The target was a DUF222 domain-containing protein: MNTTTPGNPDSIVARDHLEDVVDRLADVVDGLLKGHEEVSCMLEFDQAEALAEVLYAGHHADAAARLMHRWVLTEPDWNDDPEQAATARSWLAISVAPSELDDLDG

The starting antibody Fv, with heavy (HC) and light (LC) chains each numbered sequentially, was: VH: QVHLVQSGSELKKPGASVKVSCKASGYSISDLVIKWVRQAPGQGLEWMGWISEEYGAPAYAQGFTGRFVFSLDTSVDTAFLEISSLKTEDTGIYYCATLPGGENVTILEYYYGMAVWGRGTLVTVSS VL: QSVLTQPPSASGTPGQSVNISCSGSSSNIGGNDVYWYQQLPGTAPKLLIYRNDERPSGVPDRFSGSKSDTSASLAISGLRSEDEADYYCATGTDKRFSVLFGGGTKLTVL

Every structure and binding effect described here was predicted by computation rather than measured.

## Mutant 1

HC T106A+L108I+Y110A altered CDR-H3. HC Thr106 had rested on target Ala93 and Ile94, HC Leu108 on target Arg89, Leu92 and Ala93, while HC Tyr110 lacked stable contacts. Predicted binding was essentially unchanged, so the starting design stayed. HC Ile108 preserved leucine's contacts, including a backbone hydrogen bond to target Leu92, which may explain the tolerance.

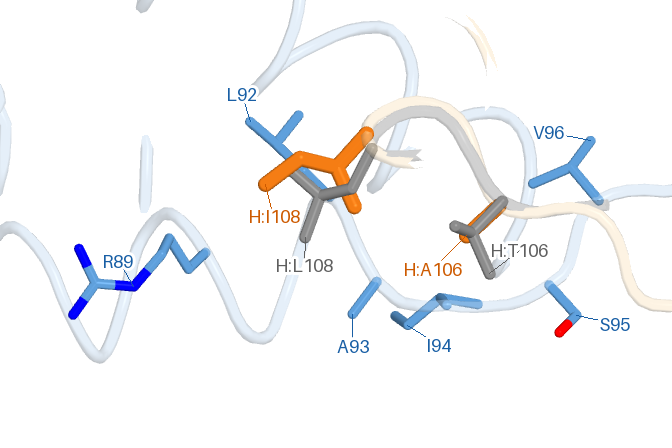
HC T106A+L108I (old side chains gray, new orange) near target Arg89, Leu92 and Ala93 (blue). Here and below, any dashes link polar atoms that lie close in one sampled model; the text counts only contacts that most of the models share.

## Mutant 2

HC V105I+T106S came with LC P56V. HC Val105 had hydrogen-bonded backbone to backbone with target Val96, HC Thr106 touched Ala93 and Ile94, and LC Pro56 had no steady partner. The mutant was predicted to boost binding and became the best design so far. The Val96 bond disappeared, but the HC Asn104 backbone bonded to target Ser95, suggesting that the loop had settled more favorably.

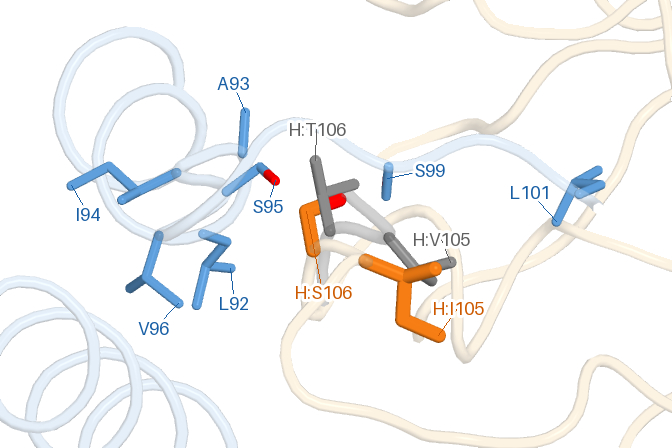
HC V105I+T106S beside target Ala93, Ile94, Ser95 and Val96.

## Mutant 3

HC Y55H+L108I accompanied LC K95H. HC Tyr55 had lain against target His69 and Leu73, HC Leu108 against Arg89, Leu92 and Ala93, and LC Lys95 grazed Asn79. These substitutions were predicted to diminish binding greatly and were dropped. No reliable complex emerged, but the earlier tolerance of HC L108I cast suspicion on the other two.

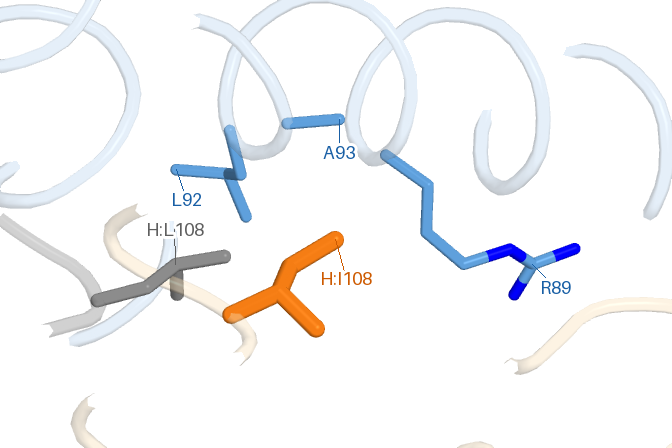
HC L108I with target Arg89, Leu92 and Ala93.

## Mutant 4

HC Y111E joined LC Y50T+D94Q. HC Tyr111 had hydrogen-bonded to target His69, LC Asp94 formed a salt bridge with target Arg89, and LC Tyr50 lacked stable contacts. Predicted binding diminished sharply, and the mutant was discarded. Its placement was uncertain, though losing the ring at His69 or the charge at Arg89 was a plausible cause.

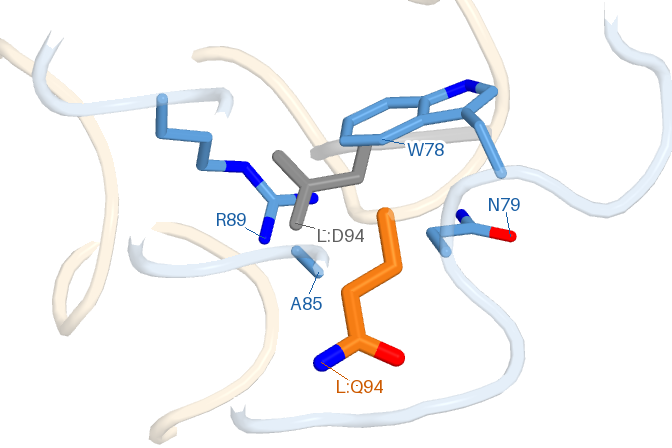
LC D94Q near target Trp78, Asn79 and Arg89.

## Mutant 5

HC L108F was combined with LC V56P+R96N. HC Leu108 had bonded to the target Leu92 backbone, LC Val56 brushed target Leu104, and LC Arg96 had no lasting partner. The set was predicted to diminish binding and was not kept. HC Phe108 retained leucine's packing but lost its hydrogen bond, and the bond to target Ser95 also vanished. The bulkier ring may have displaced the loop.

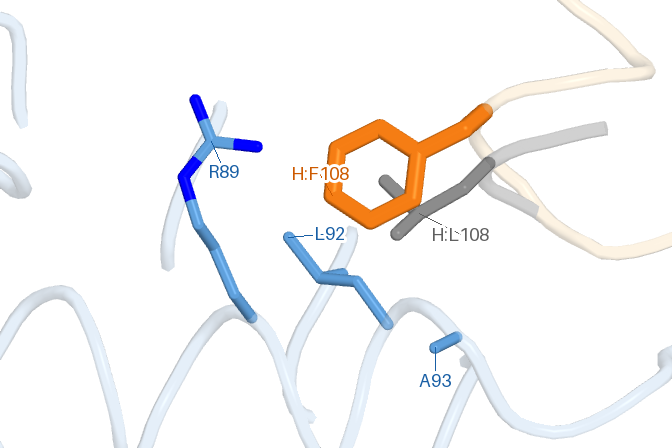
HC L108F beside target Arg89, Leu92 and Ala93.

## Mutant 6

HC S106Y came with LC R51S+D94I. HC Ser106 had touched target Ala93, LC Arg51 grazed Ser95, and LC Asp94 engaged Trp78, Asn79 and Arg89. Modelled binding was greatly diminished, so the mutant was dropped. Without a dependable structure, crowding at Ala93 and loss of the salt bridge remained conjectures.

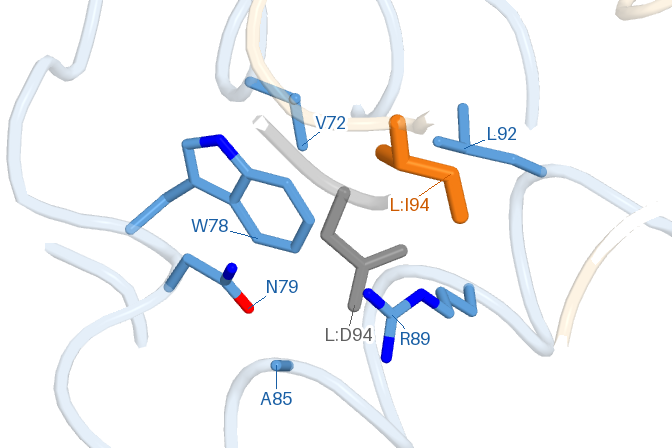
LC D94I among target Trp78, Asn79 and Arg89.

## Mutant 7

HC Y55V + LC D94P replaced the tyrosine on target His69 and Leu73 and the aspartate paired with target Arg89. The pair was predicted to diminish binding and was set aside. HC Val55 reached only Leu73, while LC Pro94 held target Asn79 but lost Trp78 and the salt bridge. Either substitution could have been responsible.

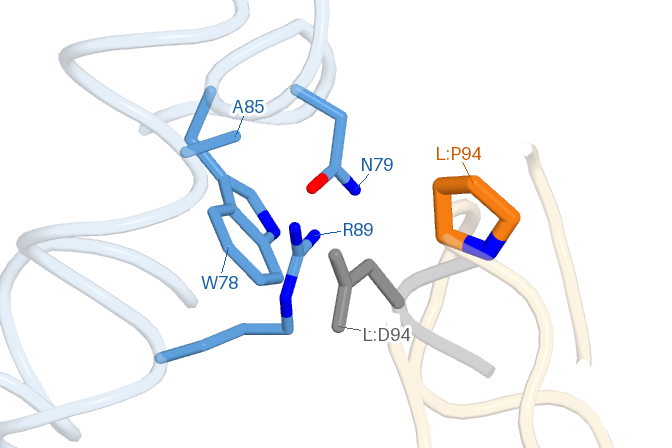
LC D94P with target Trp78, Asn79 and Arg89.

## Mutant 8

HC Y55D+A115W accompanied LC Y50H. HC Tyr55 had covered target His69 and Leu73, HC Ala115 skimmed target Leu104, and LC Tyr50 made no steady contact. Predicted binding diminished, leaving mutant 2 the best design so far. The binder shifted, and HC Asp55 gained a salt bridge to target Arg70 but left His69. That loss, a broken bond to target Ser95, or repulsion between HC Asp31 and target Asp102 may have outweighed the gain.

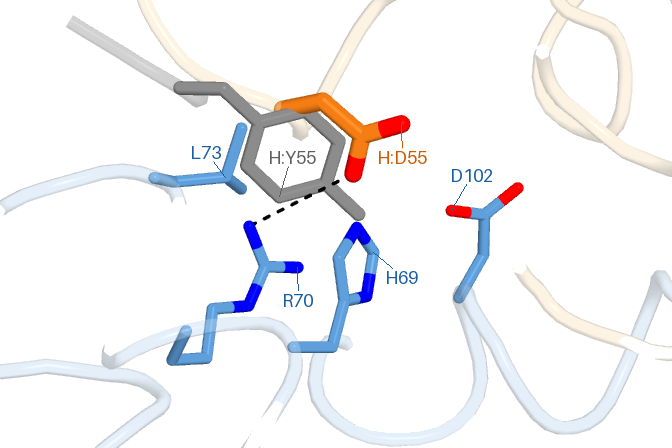
HC Y55D near target His69, Arg70 and Leu73.

## Mutant 9

HC N104E + LC G31I replaced an asparagine whose backbone bonded to target Ser95 and a glycine that scarcely reached target Arg89. The pair was predicted to boost binding and was carried forward. LC Ile31 packed against Arg89, and LC Arg51 took over hydrogen bonding to Ser95. Isoleucine's added nonpolar surface may have helped, although neither substitution was tested alone.

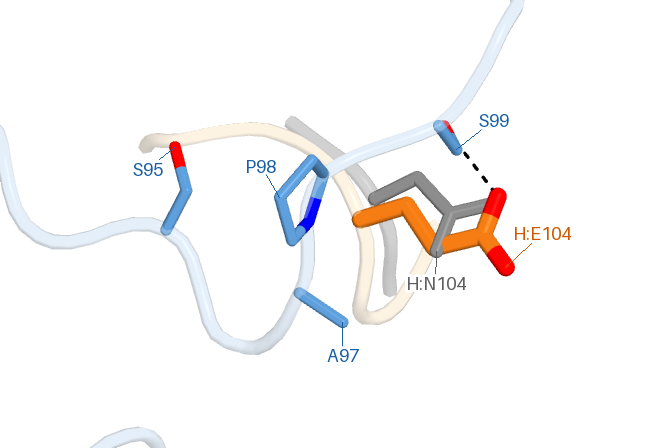
HC N104E beside target Ser95, Ala97 and Pro98.

## Mutant 10

In HC S52N+E54D with LC N52D, only HC Glu54 had held a steady contact, a salt bridge to target Arg70. These substitutions boosted predicted binding and were retained. HC Asp54 now bonded to Arg70 through its backbone, and LC Phe97 gained packing against target Trp78. That aromatic contact possibly contributed, but the cause remained unclear.

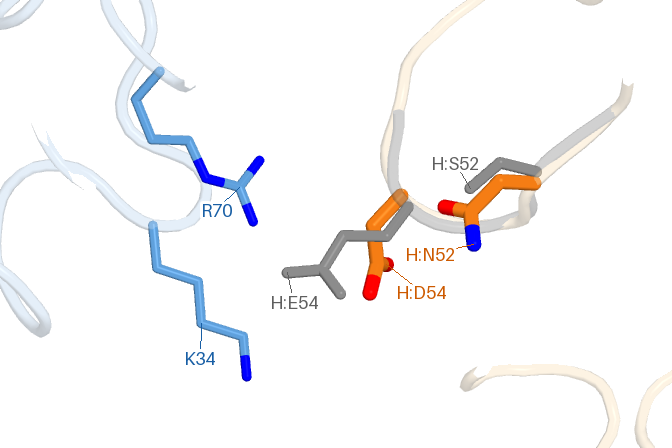
HC S52N+E54D with target Lys34 and Arg70.

## Mutant 11

HC E103D joined LC Y50F+V56I. HC Glu103 had brushed target Val96 and Ala97, while neither LC residue had a stable partner. Predicted binding stayed about level, and the mutant was not adopted. None of the new residues engaged the target steadily, consistent with conservative changes at peripheral positions.

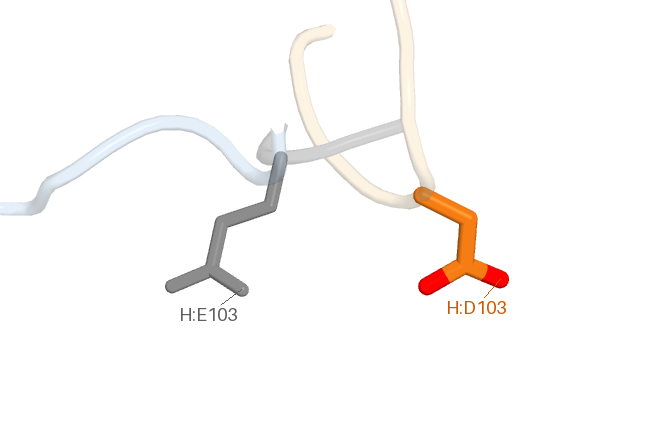
HC E103D, with the old binder overlaid on the new pose and no target residue close enough to draw.

## Mutant 12

HC S106N+I107E replaced the serine on target Ala93 and the isoleucine nestled among target Ala65, His69 and Leu92. It was predicted to diminish binding severely and was rejected. No trustworthy pose resulted, but burying a carboxylate in that largely nonpolar site would probably be costly.

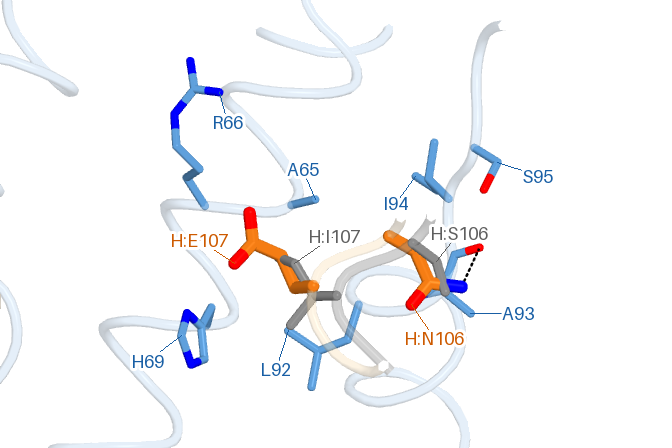
HC S106N+I107E near target Ala65, His69, Leu92 and Ala93.

## Mutant 13

Before HC L99P+E104S+Y111F, HC Leu99 lacked steady contacts, HC Glu104 grazed target Ser95, Ala97 and Pro98, and HC Tyr111 bonded to target His69. Computed binding diminished steeply, and the set was discarded. The complex could not be modelled confidently. Phenylalanine's missing hydroxyl may have mattered, or proline may have distorted the loop's base.

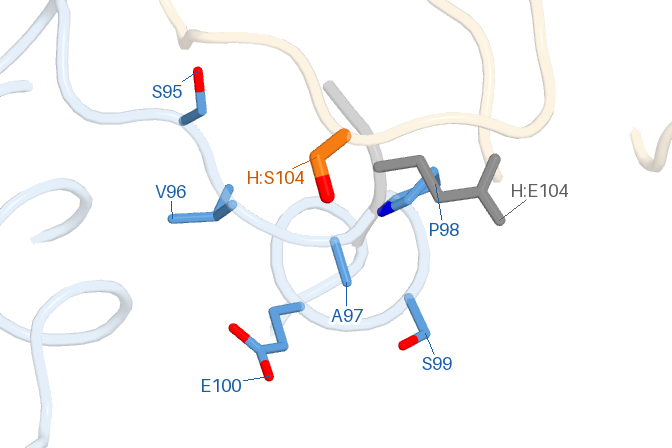
HC E104S beside target Ser95, Ala97 and Pro98.

## Mutant 14

HC P100G+Y110R with LC R96N changed three residues without stable target contacts. The combination was predicted to boost binding and was kept. The binder shifted, and HC Arg110 formed a salt bridge with target Asp102, bonded to the Pro98 backbone and lay against Leu101. Since alanine there had made no steady contact, arginine's reach and charge probably helped, perhaps aided by glycine's flexibility.

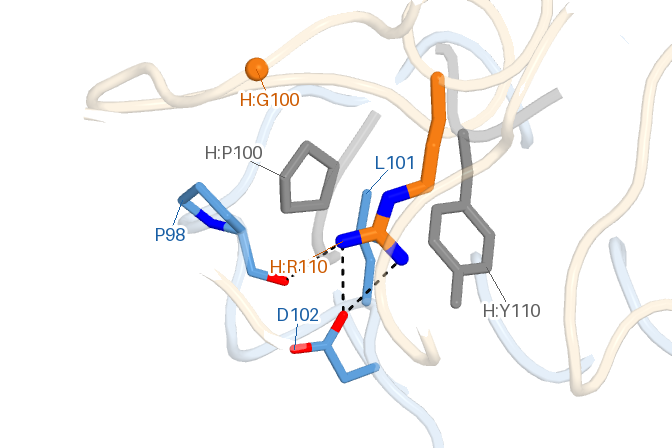
HC P100G+Y110R with target Pro98, Leu101 and Asp102.

## What the predictions favor

Mutant 14 was the best overall, with predicted binding far above that of the starting design. It carried HC S52N+E54D+P100G+N104E+V105I+T106S+Y110R and LC G31I+N52D+P56V+R96N.

Its sequence was: VH: QVHLVQSGSELKKPGASVKVSCKASGYSISDLVIKWVRQAPGQGLEWMGWINEDYGAPAYAQGFTGRFVFSLDTSVDTAFLEISSLKTEDTGIYYCATLGGGEEISILERYYGMAVWGRGTLVTVSS VL: QSVLTQPPSASGTPGQSVNISCSGSSSNIGINDVYWYQQLPGTAPKLLIYRDDERVSGVPDRFSGSKSDTSASLAISGLRSEDEADYYCATGTDKNFSVLFGGGTKLTVL

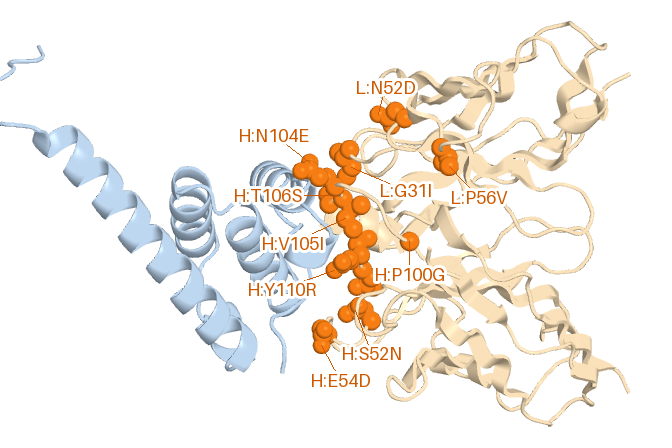
The final complex, with the target pale blue, the binder pale orange and substituted side chains as orange spheres.

The predictions favor an aliphatic CDR-H3 core, with HC Ile107 and Leu108 packing around target Leu92 and bonding to its backbone, beside a small residue at HC 106. They also favor tyrosines at HC 55 and 111 against target His69, and an aromatic LC Phe97 against target Val72, Trp78 and Leu92. Around this core, LC Asp94 and HC Arg110 complement the charges of target Arg89 and Asp102, while LC Ile31 adds packing.

They argue against charge at HC 107, bulky rings at HC 106 or 108, and replacing HC Tyr55, HC Tyr111 or LC Asp94. Because every mutant combined substitutions, these preferences for individual positions remain inferences.